# Recognition of a helical surface on a DUF29 protein

A methionine lay at the heart of this site on a bacterial DUF29 domain-containing protein, its flexible, nonpolar side chain set among leucines and bordered by charged residues. The binder was a 73-residue helical miniprotein. All structures and binding outcomes described here were computed, not measured.

Target sequence: MCGALSRTHDRKASMTEPSPYTQADRDRWRQLILAKGKEVADKLERVLNNKNVSLEEISLFKDDEPAETKEKRLRRFLDHLMARLRKVEDPRFGYDTERGAFLSVPELDEMPWIDVEP

Starting binder: SEEKLRRFEELIDEIEEVIKRNGGNITFEEVKEIVGDDPEFGVMYWQFYFEYADEPDEVILRLLREYVRERFA

Backbone model:
């Protein structure tokens, strides 16, 4: 019987599990997020100067607004990147609540700004 | 331009005041409230924020002020 629930730890075990990531992983992901943020900020500057930009890699939010201008989409993505940057050292960074597990290192290497937080 | 420099310095002054009031920090929401819909200043702030993200908020602001003074003087 795995019903020793008097300590209230069973439902939070995944939330209190040690992060599987090294500091080298976090440093790498931090640098990737910083580089993306600079890229997006530079794209926003171009949009504000009426220049053509590609947004192919920008749609990362679950609740994208279909009528959103390029400017608003870029600003929202910058907000997201800033939030991710401030959390990269958080022990819960990389935990996917829908999956109930931490993302793999290769998944975060591909997209450390992936929107998986609750 | 001189008008642009004055406008940006005023925004920087407002941000600096909030940093001082908060004891050395400012939240992104507080910056957005001050900057509002000034897209030219907002872009520079984000560019500096991502470039110097390892620095304290007051250092980032000082670097931005130096840039604005050199660029728009």
């Amino acid at each position: 019987m795995c019903g020793a629930l008097s300590r209230t730890h069973d439902r939070k075990a995944s939330m209190t599990e040690p992060s599987p990531y090294t500091q080298a992983d976090r440093d790498r992901w931090r640098q990737l997020i910083l580089a993306k943020g600079k890229e997006v900020a530079d794209k926003l500057e171009r949009v504000l100067n009426n220049k053509n930009v590609s947004l192919e890699e920008i749609s990362l939010f679950k609740d994208d607004e279909p009528a959103e201008t390029k400017e608003k989409r870029l600003r929202r993505f910058l907000d997201h990147l800033m939030a991710r940057l401030r959390k990269v050292e958080d022990p819960r960074f990389g935990y996917d609540t829908e999956r109930g597990a931490f993302l793999s290192v290769p998944e975060l290497d591909e997209m450390p700004w992936i929107d998986v937080e609750p | 331009s001189e008008e642009k420099l004055r406008r940006f310095e005023e925004l920087i002054d407002e941000i600096e005041e909030v940093i001082k009031r908060n004891g050395g920090n400012i939240t992104f929401e507080e910056v957005k409230e001050i900057v509002g819909d000034d897209p030219e200043f907002g872009v520079m702030y984000w560019q500096f924020y991502f470039e110097y993200a390892d620095e304290p908020d007051e250092v980032i602001l000082r670097l931005l002020r130096e840039y604005v003074r050199e660029r728009f003087a």

At the start, the binder's third helix laid Trp46, Tyr49 and Phe50 around that methionine, target Met82. Binder Pro39 and Val43 rested against target Leu48 and Leu44 respectively, while salt bridges reached target Arg30, Asp79 and Arg86.

## The nonpolar face of the third helix

When valine 43 to histidine was introduced, the predicted verdict was severe impairment. Valine had lain against target Leu44 and Glu45, and the variant could not be placed reliably. A larger, polar ring probably fitted this spot poorly.

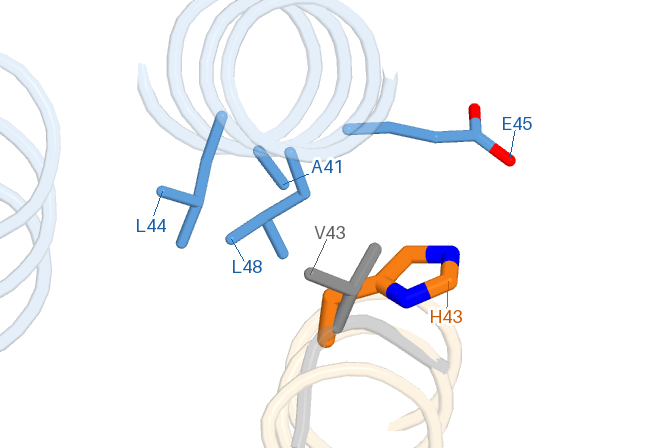
Valine 43 (gray) to histidine (orange), overlaid on the earlier pose, with target Leu44, Glu45 and Leu48 (blue). In every panel, a dashed line is a polar contact in that particular model; the discussion ignores those that don't recur across predictions.

Incorporating phenylalanine 28 to aspartate and tyrosine 49 to phenylalanine boosted predicted affinity. Binder Phe49 kept its packing against target Met82, Leu85 and Arg86 but gave up a hydrogen bond to that arginine, which now paired with binder Asp28. Binder Arg71 also gained a salt bridge to target Glu45. Both changes were carried forward, their separate contributions unknown.

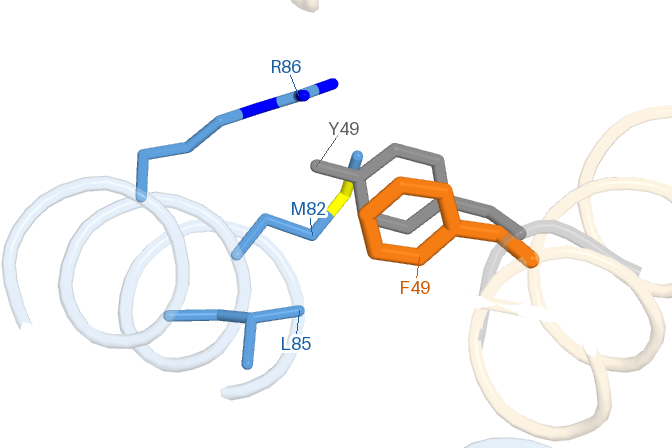
Tyrosine 49 to phenylalanine, with target Met82, Leu85 and Arg86.

Once phenylalanine 50 to histidine and arginine 71 to isoleucine were made, the modelled grip was far looser than that of the best design so far. Binder Phe50 had occupied a pocket formed by target Leu34, Gly37, Lys38, Leu78, Leu81 and Met82. No dependable complex emerged, perhaps because of polarity in that pocket, the removal of binder Arg71's salt bridge, or both.

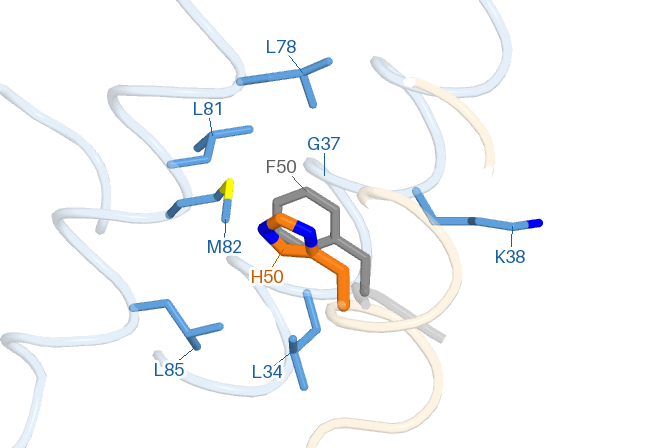
Phenylalanine 50 to histidine, overlaid on the earlier pose, with target Leu34, Leu78 and Met82.

Changing tryptophan 46 to tyrosine made predicted binding much stronger. The smaller ring no longer lay against target Arg75, but it still met Leu44, Leu78 and Met82 and added a hydrogen bond to Asp79. A hydroxyl apparently suited this boundary between oily and charged surface, and the tyrosine was kept.

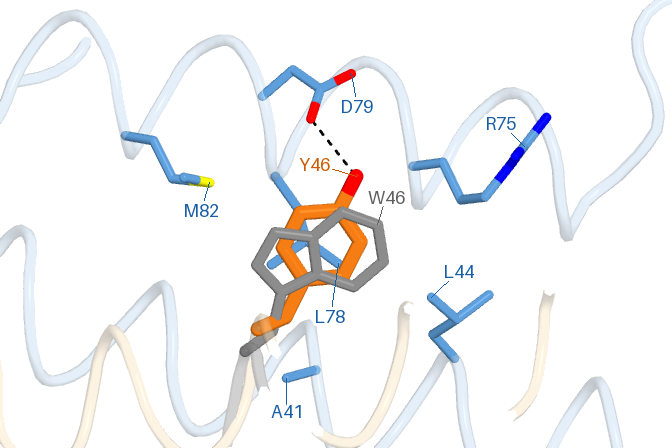
Tryptophan 46 to tyrosine, with target Leu44, Leu78, Asp79 and Met82.

## The pocket and its polar rim

With isoleucine 26 to valine and phenylalanine 50 to histidine, the computed verdict was a large impairment. The binder found no convincing position. Since its loop residue Ile26 had only grazed target Arg86, the histidine was the likelier cause.

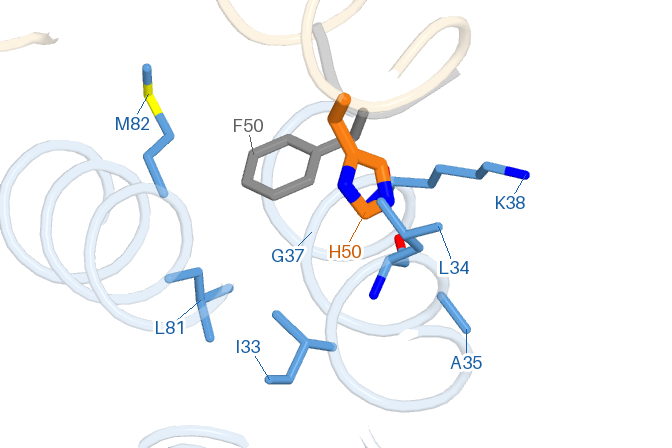
Phenylalanine 50 to histidine, overlaid on the earlier pose, with target Leu34, Gly37 and Leu81.

Changing glutamine 47 to methionine sharply reduced predicted affinity. The glutamine had touched target Ala41 and hydrogen-bonded to Asp42 and Glu45. Methionine instead lay against target Leu34 and Lys38, and binder Phe50 lost contact with that lysine. The acidic rim seemed to favor a well-placed hydrogen-bond donor.

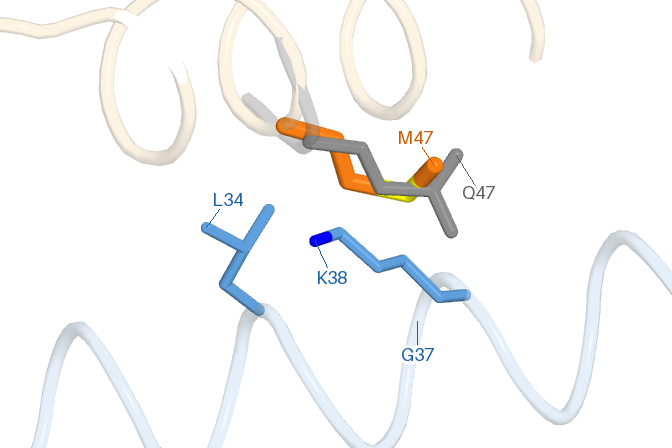
Glutamine 47 to methionine, with the old binder overlaid on the new pose beside target Leu34, Gly37 and Lys38.

After aspartate 28 to glycine and phenylalanine 50 to proline, the binder was expected to hold far more loosely. No credible arrangement was found. The changes removed both the charge facing target Arg86 and the ring in the pocket, and either new residue could also have destabilized its helix.

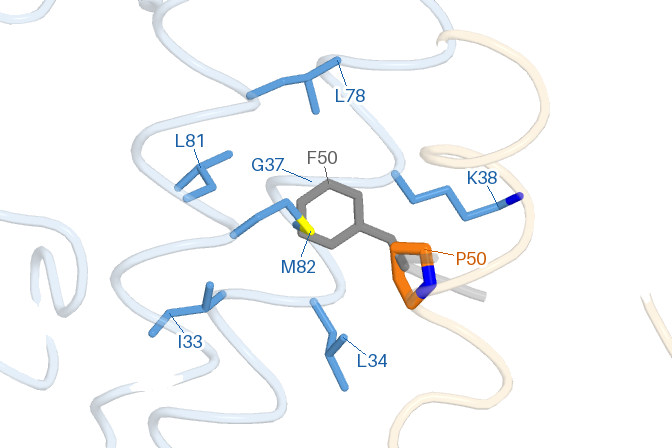
Phenylalanine 50 to proline, with target Leu34, Gly37, Leu78 and Met82.

Together, tyrosine 46 to serine and glutamate 51 to tyrosine made predicted binding little different. Binder Ser46 kept target Leu78, lost Leu44 and Met82, and hydrogen-bonded to Arg75 instead of Asp79. Binder Tyr51 traded a salt bridge with target Lys38 for a hydrogen bond to Asp42. New contacts elsewhere, including binder Tyr45 against target Met82, may have compensated. Neither change was kept.

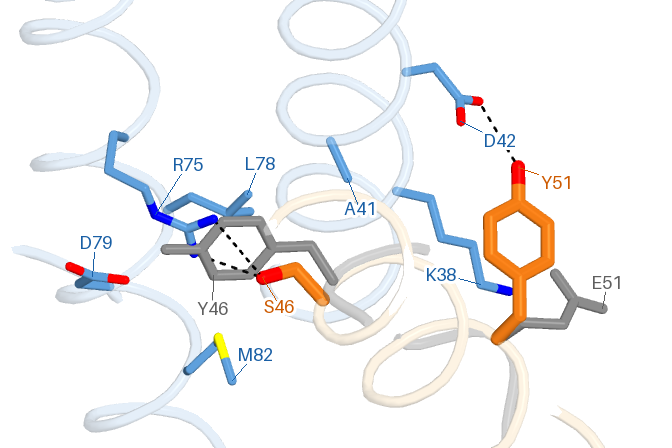
Tyrosine 46 to serine and glutamate 51 to tyrosine, with target Lys38, Asp42, Arg75 and Asp79.

## The adjacent rings beside target Met82

For aspartate 37 to glutamate with phenylalanine 49 to tyrosine, the predicted verdict was essentially no change. The binder's loop lost a faint contact with target Arg75, and its Tyr49 met target Met82 and Leu85 but not Arg86. The salt bridge from binder Lys32 to target Asp79 also disappeared without evident cost. The pair was not adopted.

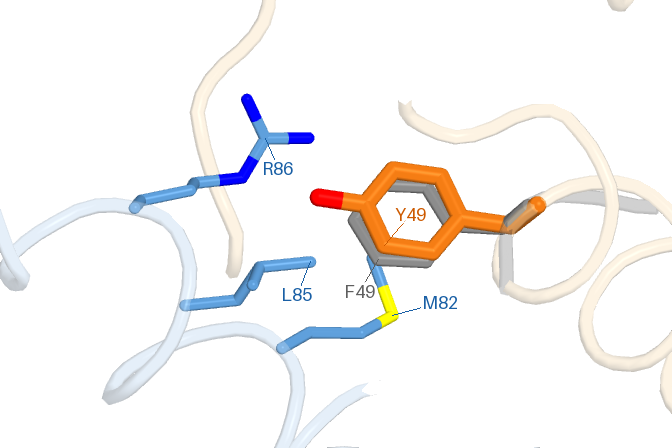
Phenylalanine 49 to tyrosine, with target Met82, Leu85 and Arg86.

Incorporating phenylalanine 49 to tyrosine and phenylalanine 50 to asparagine greatly reduced computed affinity. The binder's placement became uncertain. Because the same tyrosine had just been tolerated, suspicion fell on asparagine, a small polar residue facing a largely nonpolar pocket.

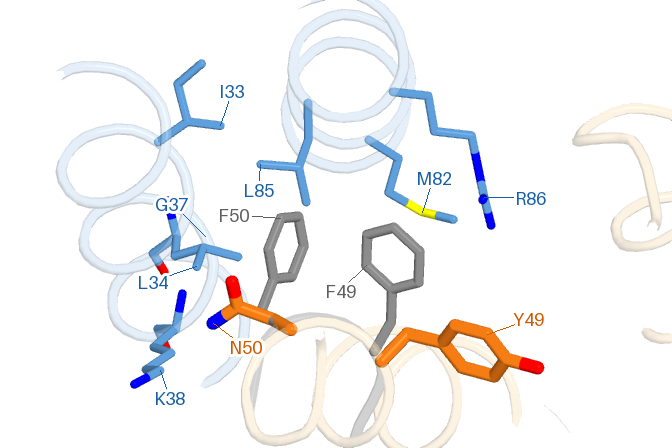
Phenylalanine 49 to tyrosine and phenylalanine 50 to asparagine, overlaid on the earlier pose, with target Leu34, Met82 and Leu85.

Once phenylalanine 50 to methionine and glutamate 51 to arginine were made, the predicted grip was much looser. There was no trustworthy complex to inspect. A flexible chain had replaced the flat ring, and a positive charge had replaced the partner of target Lys38, so either could have been responsible.

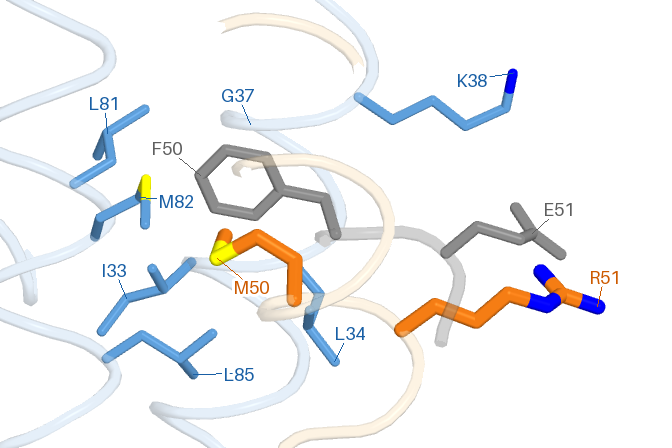
Phenylalanine 50 to methionine and glutamate 51 to arginine, with target Leu34, Lys38 and Met82.

On its own, phenylalanine 50 to leucine made modelled binding far weaker. Leucine reached target Gly37, Lys38 and Met82 but not Leu34, Leu78 or Leu81, and binder Phe49 lost target Leu85. Nonpolar character alone was apparently insufficient without the ring's reach and shape.

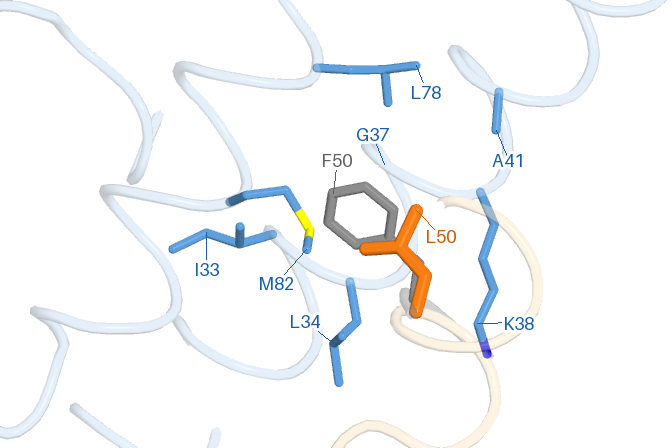
Phenylalanine 50 to leucine, with target Leu34, Gly37, Lys38 and Met82.

## The outer positions and the flanks of the third helix

When glutamate 14 to arginine was introduced, the computed verdict was no appreciable change. Neither side chain at this first-helix position made lasting contact with the target, and the glutamate stayed.

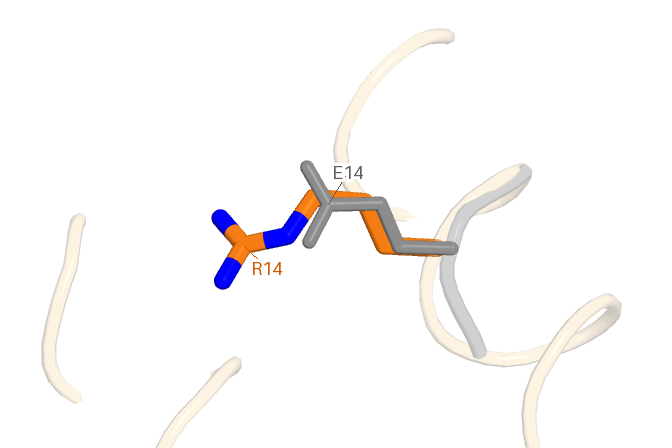
Glutamate 14 to arginine, with no target residue near enough to draw.

Incorporating proline 39 to serine and isoleucine 60 to arginine raised predicted affinity. Serine preserved the contact with target Leu48 and added a hydrogen bond to Glu71, while the backbone of binder Gly36 bonded to target Arg75. Binder position 60 had no steady contact before or after. The new bonds offered a plausible explanation, although neither change was tested alone. Both were carried forward.

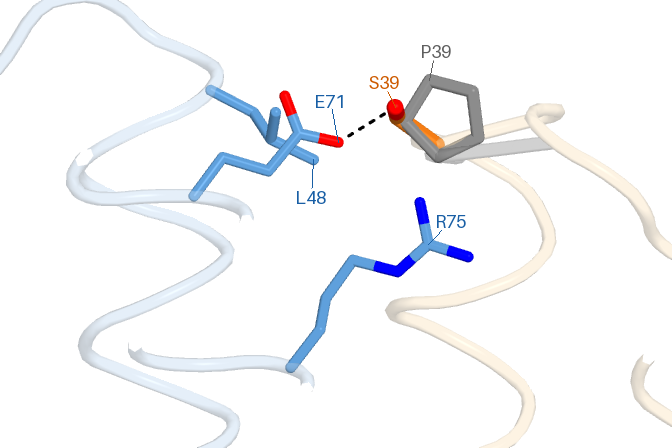
Proline 39 to serine, with target Leu48, Glu71 and Arg75.

With phenylalanine 49 to leucine and glutamate 51 to leucine, the binder was predicted to grip far more loosely than the best design so far. Binder Leu49 retained target Met82 but lost Leu85 and Arg86, and binder Leu51 merely brushed target Lys38, where there had been a salt bridge. Binder Tyr46 also parted from target Leu44. Lost packing and lost charge pairing may both have mattered.

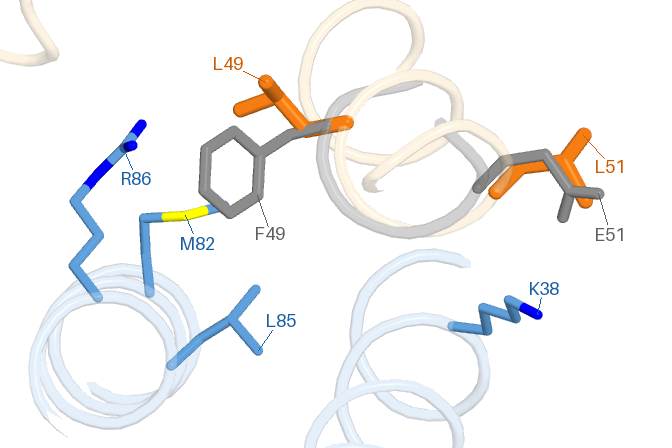
Phenylalanine 49 to leucine and glutamate 51 to leucine, with target Lys38, Met82, Leu85 and Arg86.

Changing serine 1 to asparagine left predicted binding about the same. The binder's terminus did not steadily engage the target in either form, and serine was retained.

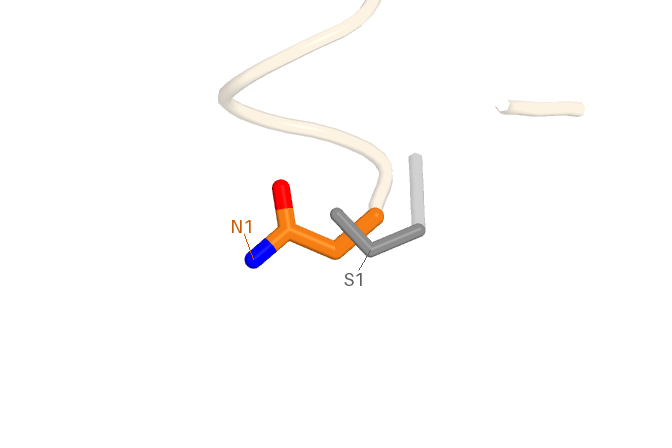
Serine 1 to asparagine, with no target residue close enough to show.

For glutamate 51 to alanine with aspartate 54 to tryptophan, the predicted verdict was impairment. Salt bridges to target Lys38 and Arg30 vanished. Alanine made no lasting contact, and the tryptophan's packing against target Arg30 seemingly failed to make up the difference.

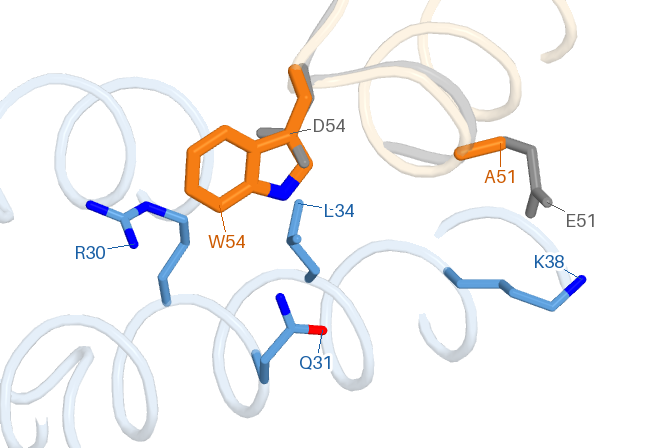
Glutamate 51 to alanine and aspartate 54 to tryptophan, with target Arg30, Leu34 and Lys38.

Incorporating glutamine 47 to tyrosine and arginine 71 to glycine greatly lowered expected affinity. Tyrosine leaned on target Lys38 and Ala41 without the glutamine's hydrogen bonds to Asp42 and Glu45, much as methionine had abandoned them. Binder Arg71 had by then only skimmed target Glu45, though glycine might have unsettled the fourth helix.

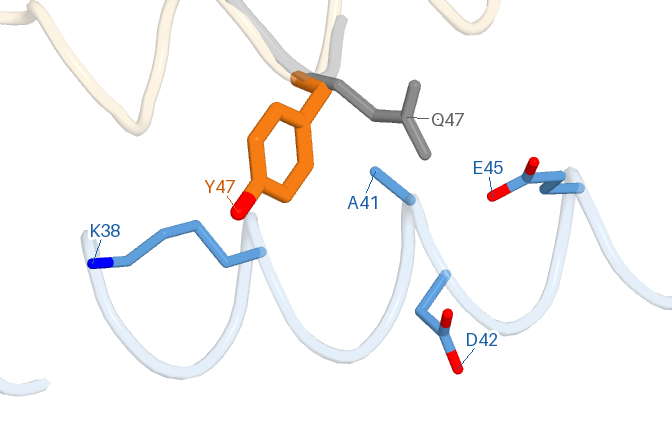
Glutamine 47 to tyrosine, with target Lys38, Ala41, Asp42 and Glu45.

## The assembled interface

The best design overall combined phenylalanine 28 to aspartate, proline 39 to serine, tryptophan 46 to tyrosine, tyrosine 49 to phenylalanine and isoleucine 60 to arginine. Its interface was modelled with confidence, and its predicted binding was far better than that of the starting binder.

Final binder: SEEKLRRFEELIDEIEEVIKRNGGNITDEEVKEIVGDDSEFGVMYYQFFFEYADEPDEVRLRLLREYVRERFA

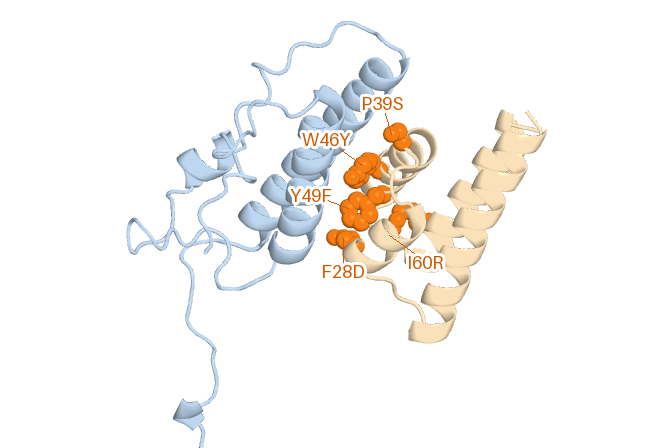
The final complex, with the target pale blue, the binder pale orange and side chains that differ from the start as orange spheres.

The predictions favored a helix presenting aromatic rings around target Met82. Binder position 50 called for phenylalanine: every design that replaced it fared far worse, although only leucine was tested alone. Position 49 accepted phenylalanine or tyrosine, and position 43 preferred compact valine to histidine. At position 46, tyrosine surpassed tryptophan, while serine, which also bears a hydroxyl, was tolerated alongside a second change.

Around this core, the favored binder matched the target's charges, offering Gln47 to target Asp42 and Glu45, Ser39 to target Glu71, and the acids Asp28, Glu51 and Asp54 to target Arg86, Lys38 and Arg30 respectively. The predictions argued against shrinking the rings at binder positions 49 and 50, putting polar groups in the pocket, or trading the rim's hydrogen bonds and salt bridges for nonpolar contact alone.